The surface this binder covers on its target, an OB domain-containing protein from the Stenosarchaea group, is rich in arginine and lysine. It takes in a strand with its flanking loops, a positively charged helix and a further stretch of basic loops. The binder is a helical minibinder of 86 residues.

Target sequence: MTNQNTDMHLMKAKISEVLDFRSYILEGTVTKPPRTMEGGHVILEIGDGTSAMECAAFEPTKGFRSIIRQLRAGDEVTVYGSVKEGTLNLEKLRLTALNQHENRNPLCCEKRMKSMGRGQGYRCEKCGATAKEQVIESIKRNISTGFYEVPPSARRHLSKPLVRFQ

Starting binder sequence: NRRRRRRFWDLFFEMQDTFFEEIGYGDDDEDEVIALFDRFEDIISQEDFDEDLIFEIFEKLVELIEENLLNEEIIRYLRRKVRRLR

Modelled complex:
Amino acid sequence: MTNQNTDMHLMKAKISEVLDFRSYILEGTVTKPPRTMEGGHVILEIGDGTSAMECAAFEPTKGFRSIIRQLRAGDEVTVYGSVKEGTLNLEKLRLTALNQHENRNPLCCEKRMKSMGRGQGYRCEKCGATAKEQVIESIKRNISTGFYEVPPSARRHLSKPLVRFQ
Amino acid sequence: NRRRRRRFWDLFFEMQDTFFEEIGYGDDDEDEVIALFDRFEDIISQEDFDEDLIFEIFEKLVELIEENLLNEEIIRYLRRKVRRLR
């Protein structure tokens, strides 16, 4: 059988206990939202009160990365994967709780105020009103709690490359 | 081909940074921005990617930035970068 349960090699840990070249199950809260990096992989950060862990979704297929991009700061997750050079390579993610409150640009004239730049506040283009801060609003999430994982074929492909050509 | 792909990625990163660092969360267009990021990655990953589709994405991203950011200097810079990349 070519389908093996890769979770058999995973250890639960606190982020402060993580070592390179080991596989873990880490519980945490998203502290930095997902961002795409060179090569097309998506990086986010989680924290568990002991430390922070950078997590990466590598993408031979787009499905998993697209799910990861929908995460927001404050979402509660369990991440599953192998740590290499201080980054956990995601194989599976459980979204355990959604942050349903977000900072939003204030409404003015039935429109969101525009940002004037980082730390510069907001301005209504229609009437010129300004605000210094975002407001906290309830938001609807288009993603559900549950398990999301890299397809087995994608994991197998990534685990087999030979790089001795130099 | 490889060199040009890198230039497209560089501009994409500048637009992504603008959304996260200058605008932040809290705009109604977030789902559309995420979809455009996904589309960019799908297209740019193809061996012979269609540059016209990439430029459509860049123009849409600049429009979304303009709708959410009152900084004409950044908007003009990004539009100039798109034009020079053509």
């Amino acid at each position: 059988m070519t389908n093996q349960n890769t979770d058999m090699h995973l250890m639960k840990a606190k982020i402060s206990e993580v070592l390179d070249f080991r596989s873990y199950i880490l519980e945490g809260t998203v502290t930095k939202p997902p961002r795409t990096m060179e090569g097309g992989h998506v990086i986010l950060e989680i924290g568990d009160g002991t430390s922070a862990m950078e997590c990466a979704a590598f993408e031979p297929t787009k499905g998993f990365r697209s799910i990861i991009r929908q995460l927001r700061a404050g979402d509660e997750v369990t991440v599953y994967g192998s740590v290499k050079e201080g980054t956990l390579n995601l194989e599976k993610l459980r979204l355990t709780a959604l942050n349903q409150h977000e900072n939003r640009n204030p409404l003015c004239c039935e429109k969101r105020m525009k940002s004037m730049g980082r730390g510069q506040g907001y301005r209504c283009e229609k009437c010129g009103a300004t605000a210094k801060e975002q407001v906290i609003e309830s938001i609807k999430r288009n993603i559900s709690t549950g398990f999301y994982e890299v397809p087995p074929s994608a994991r197998r492909h990534l685990s087999k490359p030979l790089v001795r050509f130099q | 081909n490889r060199r040009r792909r890198r230039r497209f990625w560089d501009l994409f990163f500048e637009m992504q940074d603008t959304f996260f660092e200058e605008i932040g969360y809290g705009d109604d267009d977030e789902d559309e921005v995420i979809a455009l990021f996904d589309r960019f990655e799908d297209i740019i990953s193809q061996e012979d990617f269609d540059e016209d589709l990439i430029f459509e994405i860049f123009e849409k991203l600049v429009e979304l930035i303009e709708e959410n950011l009152l900084n004409e200097e950044i908007i003009r810079y990004l539009r100039r970068k798109v034009r020079r990349l053509r």

All structures and binding outcomes here are computed from modelled interfaces, not measured. Target residues are always marked as such, and all others belong to the binder.

Initially, binder helix 1 lies along target Pro33 to Gly40, helix 2 offers acidic side chains to target Lys62, Arg65, Arg69 and Arg72, and the loop after helix 3 meets target Lys114 to Met116. Each variant is made from and compared with the current lead, the best design so far.

Phe20, in helix 1, rests against target Pro33 and Arg35. For the p.Phe20Ile variant, in which direction, if any, does binding move?

Prediction: Upward; binding improves, and this variant becomes the current lead. Ile20 lies against target Arg35, and Glu41 gains contact with target Gly40. A smaller, branched hydrophobic group may fit better beside the arginine's carbon chain.

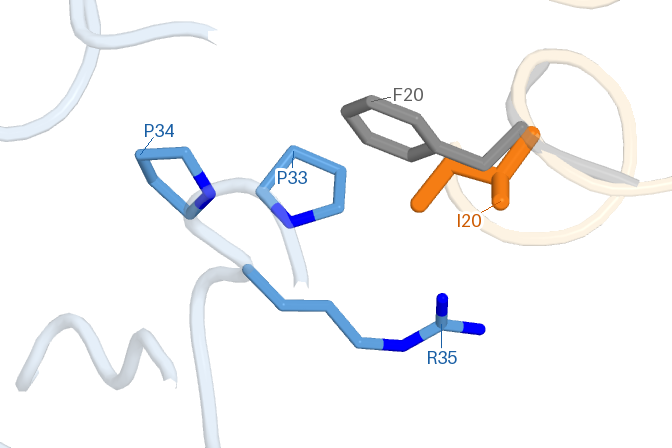
The p.Phe20Ile site, with the old side chain gray, the new one orange and target Pro33, Pro34 and Arg35 blue. Each close-up shows one of several predicted models, with close polar atoms joined by dashes; only those that persist from model to model count as bonds in the text.

In the binder's loops, Asp27 hydrogen-bonds through its backbone to target Arg104, Leu69 touches target Ser115, and Asn71 has no lasting contact. Is the binder improved by p.Asp27Gly, p.Leu69Gly and p.Asn71Asp?

Prediction: It appears so, and all three are kept. The binder shifts, with the Gly69 backbone bonding to target Asn105 and Ser115, while Gly27 and Asp71 only graze the surface. Asn68 gains hydrogen bonds to target Arg104 and Asn105, and Glu72 pairs with target Lys114, although Glu22 and Glu66 lose hydrogen bonds. Glycine's flexibility may let the loops settle differently.

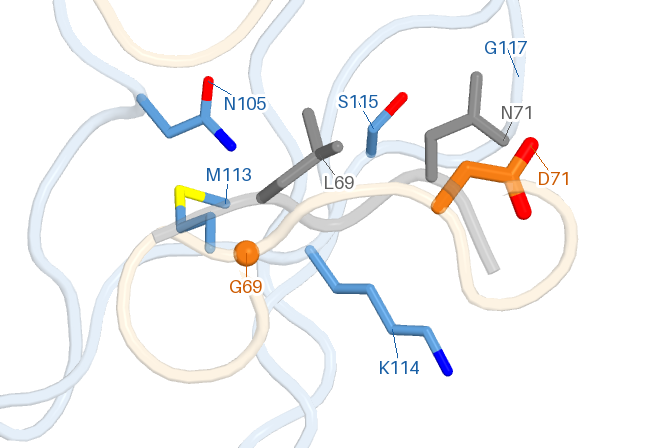
p.Leu69Gly and p.Asn71Asp near target Asn105, Lys114 and Ser115, with the old binder laid onto the new pose.

Asp17, in helix 1, forms a salt bridge with target Arg35. True or false: compared with the current lead, p.Asp17Leu changes binding very little?

Prediction: False; modelled binding deteriorates sharply, and the lead stands. The variant cannot be placed reliably on the target. Leucine cannot form a salt bridge, but that does not establish the cause, and the contacts leave so large a drop unexplained.

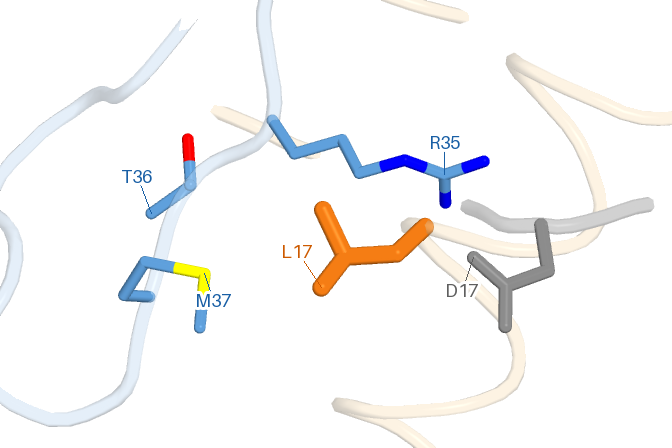
p.Asp17Leu beside target Arg35, Thr36 and Met37, overlaid on the earlier pose.

In the current lead, Phe12 of helix 1 touches target Thr36, Ile20 meets target Pro33 and Arg35, and Gly27 skims target Arg72, Glu102 and Arg104. Do p.Phe12Ser, p.Ile20Asp and p.Gly27Leu weaken or strengthen binding?

Prediction: They greatly weaken computed binding and are discarded. No dependable arrangement emerges. Serine and aspartate plausibly remove nonpolar packing along the target strand, and leucine may restrict the binder loop, but these effects cannot be separated.

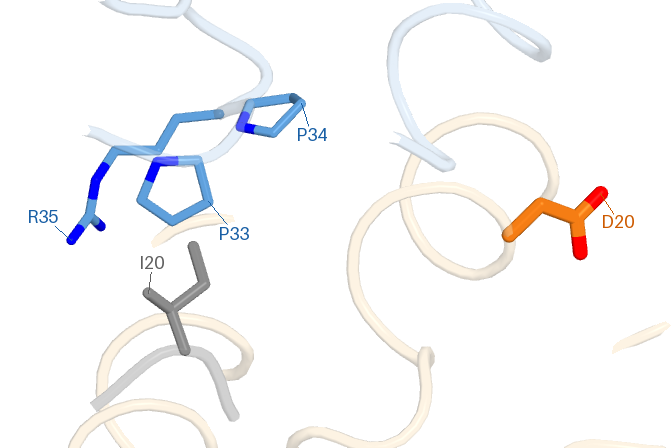
p.Ile20Asp beside target Pro33, Pro34 and Arg35, overlaid on the earlier pose.

Asp17 pairs with target Arg35, and Glu41, in helix 2, with target Arg65 and Arg69. Is p.Asp17Val with p.Glu41Gln positive, negative or null for affinity?

Prediction: Null, most likely, so the lead is unchanged. Val17 just brushes target Arg35, Gln41 hydrogen-bonds to target Arg69, and Phe13 loses contact with target Glu38. These salt bridges seem dispensable here, perhaps partly because glutamine preserves a polar link.

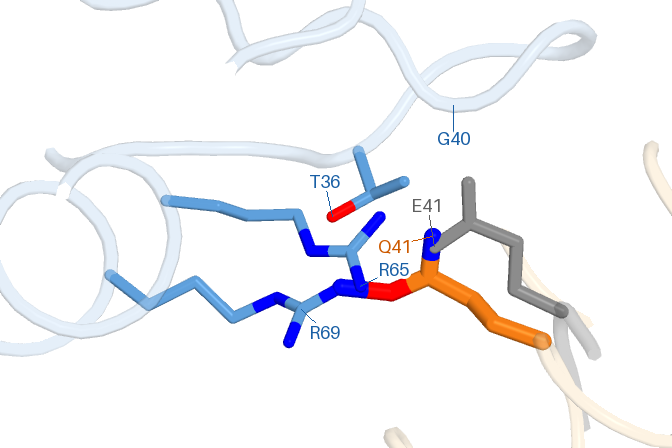
p.Glu41Gln with target Thr36, Gly40, Arg65 and Arg69.

In helix 1, Phe13 covers target Met37 and Glu38, while Gln16 touches target Arg35 and bonds to the backbone of target Thr36. In helix 2, Glu30 pairs with target Arg72, and Asp31 hydrogen-bonds to target Asn142. Which way, if any, does binding move with p.Phe13Met, p.Gln16Asp, p.Glu30Lys and p.Asp31Gln?

Prediction: Steeply downward, and none is kept. The modelled complex is too uncertain to read. Aspartate may be too short for the backbone bond, and lysine may be repelled by target Arg72, though neither is tested alone.

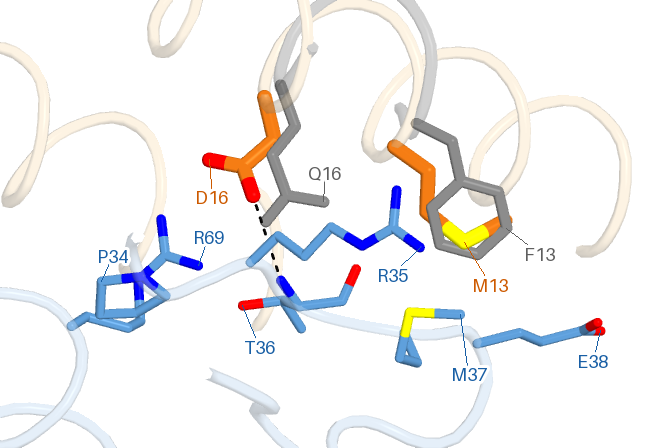
p.Phe13Met and p.Gln16Asp along target Arg35, Thr36, Met37 and Glu38.

Asp28, at the start of helix 2, originally paired with target Arg104 and Arg112 but has no stable partner in the current lead. Does p.Asp28Tyr improve the binder?

Prediction: It appears not; computed binding is far worse, and Asp28 stays. No trustworthy placement results, and the contacts do not explain why. Aspartate might stabilize the beginning of its helix or supply longer-range attraction to the basic surface.

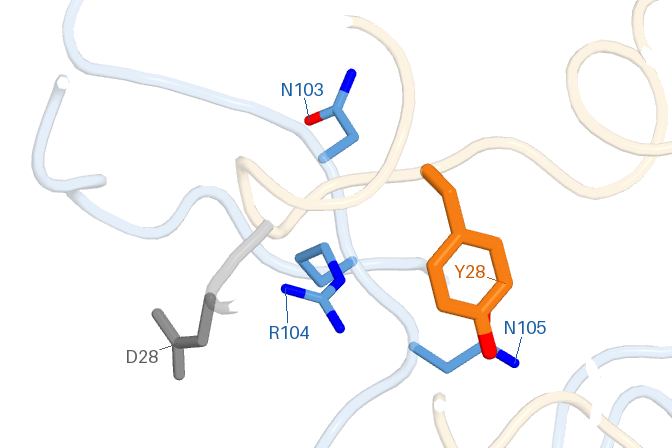
p.Asp28Tyr near target Asn103, Arg104 and Asn105, overlaid on the earlier pose.

Asp31 hydrogen-bonds to target Asn142, while Glu73, in helix 4, makes no consistent contact. True or false: p.Asp31Val with p.Glu73Arg leaves binding nearly unchanged?

Prediction: False; binding is expected to improve, and both join the lead. Val31 rests on target Asn142, Arg73 bonds to the backbone of target Met116, and Ile34 gains packing against target Arg69. Either the added nonpolar contact or arginine's reach could be responsible.

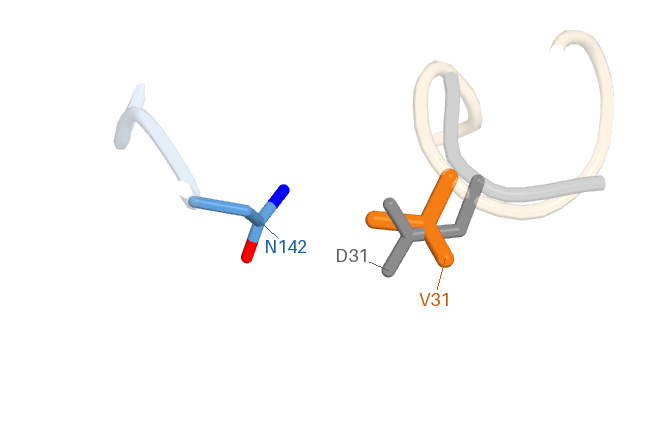
p.Asp31Val next to target Asn142.

Glu21, in helix 1, grazes target Arg35, Glu41 bridges target Arg65 and Arg69, and Arg73 bonds to target Met116. Do p.Glu21Leu, p.Glu41Arg and p.Arg73Glu weaken or strengthen binding?

Prediction: They weaken it in the model, so the lead stands. Leu21 and Glu73 find no steady partners. Arg41 bonds to the backbone of target Glu38 and touches target Gly40, but brings its positive charge close to target Arg65. Phe12 and Gln16 lose packing against target Thr36, as does Val31 against target Asn142. Charge repulsion is a plausible contributor.

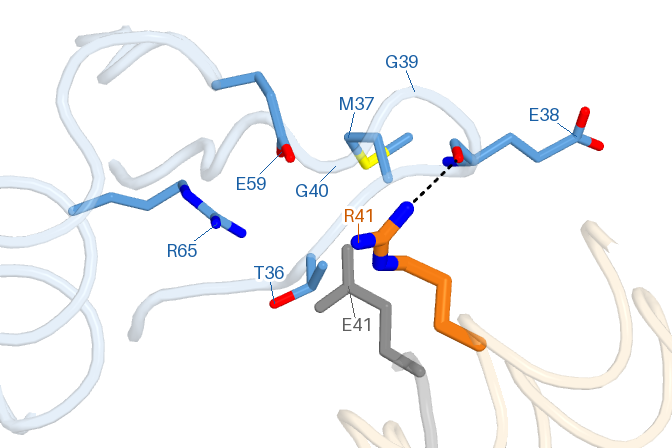
p.Glu41Arg among target Glu38, Gly40 and Arg65.

Asp17, Glu30 and the helix 2 residue Asp38 form salt bridges with target Arg35, Arg72 and Arg69, respectively. How do p.Asp17Gly, p.Glu30His and p.Asp38Glu together rate for affinity: positive, negative or null?

Prediction: Positive, most likely, and all are carried forward. Gly17 has no lasting contact, but His30 lies against target Gln70 and Arg72, hydrogen-bonding to the latter. Binder Glu38 keeps the salt bridge and adds packing and a hydrogen bond with target Ser66. Trp9 gains contact with target Thr36 and Met37. A closer fit along helix 2 may outweigh the lost charge pairs.

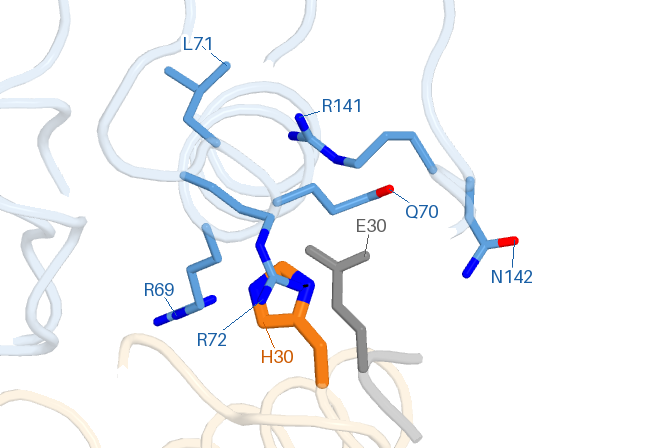
p.Glu30His beside target Gln70, Leu71 and Arg72.

Ile20 sits against target Pro33 and Arg35, nearby Glu22 pairs with target Arg118, and Glu41 touches target Gly40 while bridging target Arg65 and Arg69. In which direction, if any, do p.Ile20Asn, p.Glu22Leu and p.Glu41Ala move binding?

Prediction: Far downward, and the variant is dropped. The binder shifts, Asn20 only skims the target, and Leu22 and Ala41 hold no contacts. Trp9 loses its recent gains, and binder Glu38 its bond to target Ser66. Removing hydrophobic packing and acidic partners together probably loosens both helices.

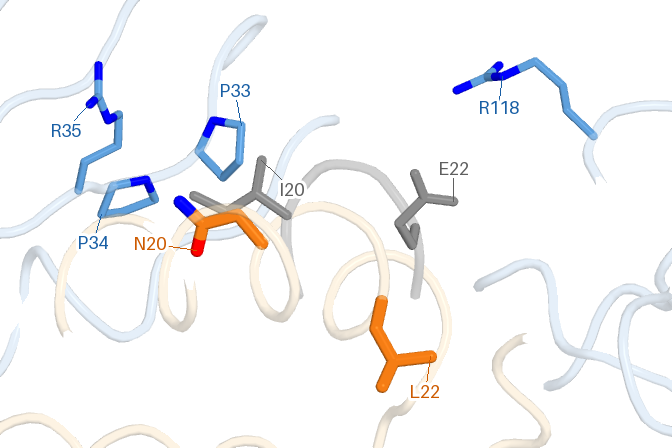
p.Ile20Asn and p.Glu22Leu with target Pro33, Pro34, Arg35 and Arg118.

Gln16 lies against target Arg35 and Thr36, bonding to the latter's backbone, and Glu22 pairs with target Arg118. Is the binder improved by p.Gln16His and p.Glu22Arg?

Prediction: It appears not; expected binding worsens greatly, and neither is retained. The binder's position becomes uncertain. A rigid histidine ring may miss the backbone bond, while arginine would put like charges together.

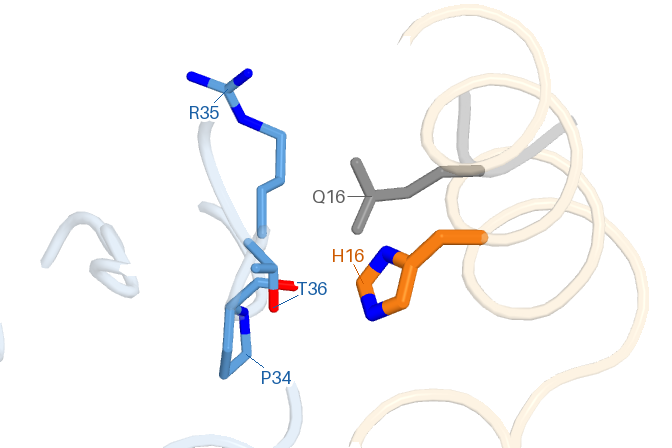
p.Gln16His beside target Pro34, Arg35 and Thr36.

Phe12 touches target Thr36, Ile34 in helix 2 meets target Arg69 and Gln70, binder Glu38 engages target Ser66 and Arg69, and Asp71 brushes target Ser115 to Gly117. True or false: p.Phe12Leu, p.Ile34Phe, p.Glu38Gln and p.Asp71Tyr together change binding very little?

Prediction: False; computed binding deteriorates severely, and the lead stands. No reliable complex is obtained. Crowding at position 34 and the lost charge at 38 are possible causes, but no substitution can be singled out.

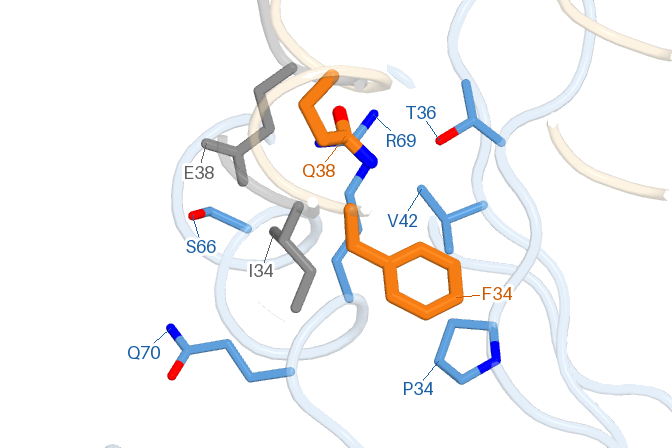
p.Glu38Gln and p.Ile34Phe near target Ser66, Arg69 and Gln70, overlaid on the earlier pose.

Binder Glu38 reaches both target Ser66 and Arg69, whereas the loop residue Phe49 has no regular contact. Does p.Glu38Asp with p.Phe49Pro weaken or strengthen binding?

Prediction: The pair weakens modelled binding and is set aside. Asp38 keeps its salt bridge but loses target Ser66, and Pro49 remains unengaged. Trp9 loses its packing, although Gly24 and Tyr25 gain hydrogen bonds. Glutamate's extra length probably helps, consistent with the earlier gain, though proline could also disturb the binder's fold.

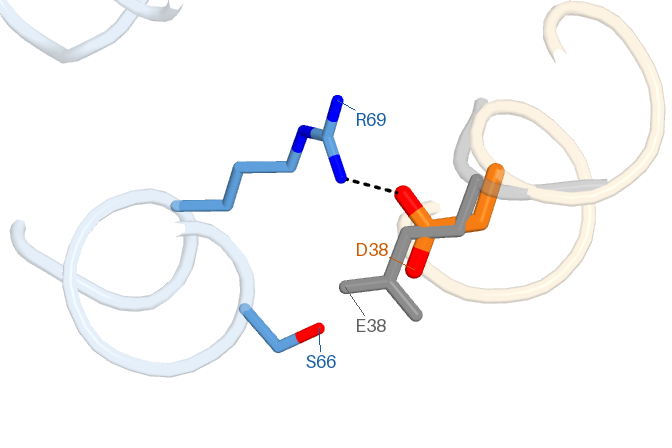
p.Glu38Asp with target Ser66 and Arg69.

In the loops, Tyr25 rests on target Pro33 and Ala73, and Leu70 grazes target Lys114 and Ser115. Phe37 in helix 2 and Leu53 in helix 3 lack steady contacts. Are p.Tyr25Gln, p.Phe37Ile, p.Leu53Glu and p.Leu70Val jointly positive, negative or null for affinity?

Prediction: Positive, most likely, making this the current lead. Gln25 lies against target Arg72 and bonds to the backbone of target Ala73. Ile37 meets target Thr36 and Arg69, and the Val70 backbone bonds to target Lys114. Glu53 finds no partner, and Val31 loses its packing against target Asn142. The gain may be shared among several better-fitting residues.

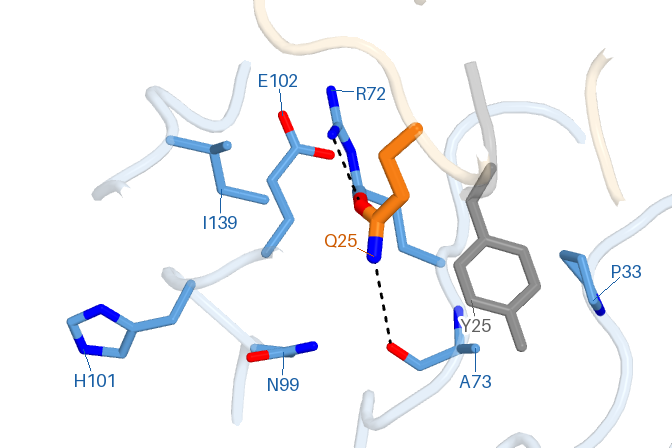
p.Tyr25Gln among target Pro33, Arg72, Ala73 and Glu102.

In helix 3, Glu66 lightly touches target Lys114, and Glu67 skims target Arg112. For p.Glu66Asp with p.Glu67Asp, what is the direction of any change in binding?

Prediction: No clear change, so the lead keeps both glutamates. Asp66 forms a salt bridge with target Lys114, Asp67 stays marginal, and Gln25 gains contact with target Glu102. A peripheral charge pair may add little because water competes for both partners.

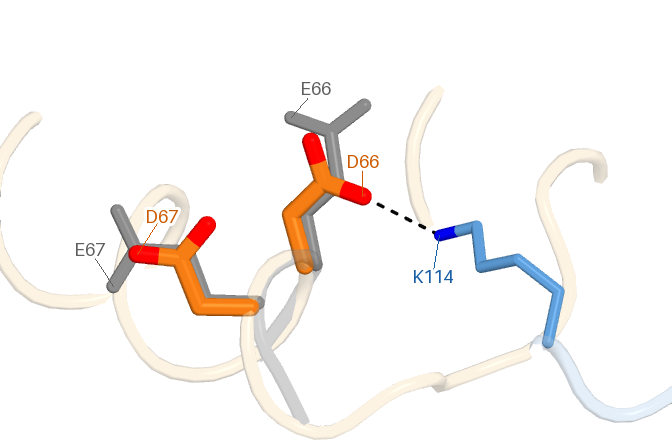
p.Glu66Asp and p.Glu67Asp near target Lys114.

Phe13 covers target Met37 and Glu38, His30 engages target Gln70 and Arg72, and the Val70 backbone bonds to target Lys114. Do p.Phe13Arg, p.His30Ser and p.Val70Asp improve the binder?

Prediction: It appears not; modelled binding is much worse, and the lead stands. Arg13 and Ser30 hold no contacts, Phe12 leaves target Thr36, and Gly27 and Asn68 lose backbone hydrogen bonds. Asp70 bonds to target Asn105 and Ser115, and the Glu66 and Gly69 backbones to target Lys114. These additions apparently cannot replace the packing of the lost rings.

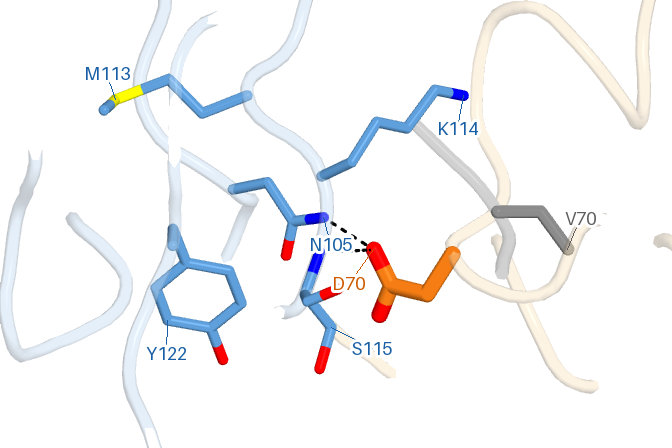
p.Val70Asp beside target Asn105, Lys114 and Ser115.

The best design overall is the lead completed by p.Tyr25Gln, p.Phe37Ile, p.Leu53Glu and p.Leu70Val. It also carries p.Asp17Gly, p.Phe20Ile, p.Asp27Gly, p.Glu30His, p.Asp31Val, p.Asp38Glu, p.Leu69Gly, p.Asn71Asp and p.Glu73Arg. It is predicted to bind far better than the start, with a confidently modelled interface.

Final binder sequence: NRRRRRRFWDLFFEMQGTFIEEIGQGGDDHVEVIALIERFEDIISQEDFDEDEIFEIFEKLVELIEENGVDERIIRYLRRKVRRLR

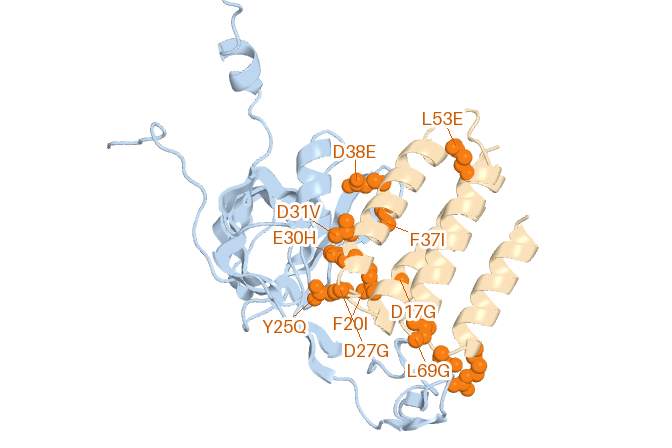
The whole final complex, with the target pale blue, the binder pale orange and side chains that differ from the start as orange spheres.

The predictions favor hydrophobic side chains at binder positions 9, 12, 13 and 20 against target Pro33 to Glu38, with Gln16 bonding to that stretch's backbone. Along helix 2 they favor packing by His30, Ile34 and Ile37, followed by acidic residues facing the target's basic helix: a glutamate at 38 long enough to reach target Ser66, Glu41 (where glutamine appears tolerable) and Asp42. In and beside the loops, they favor Gln25 and Asn68 for hydrogen bonding, glycines at 27 and 69 and valine at 70 for backbone contacts, and Glu72 opposite target Lys114.

Most of these preferences are inferred from combined substitutions. With that caution, the predictions argue against polar replacements at 12, 13 or 20, positive charges at 22, 30 or 41 facing target arginines, and extra bulk at 34. Leucine at 17 and tyrosine at 28 are each strongly disfavored on their own.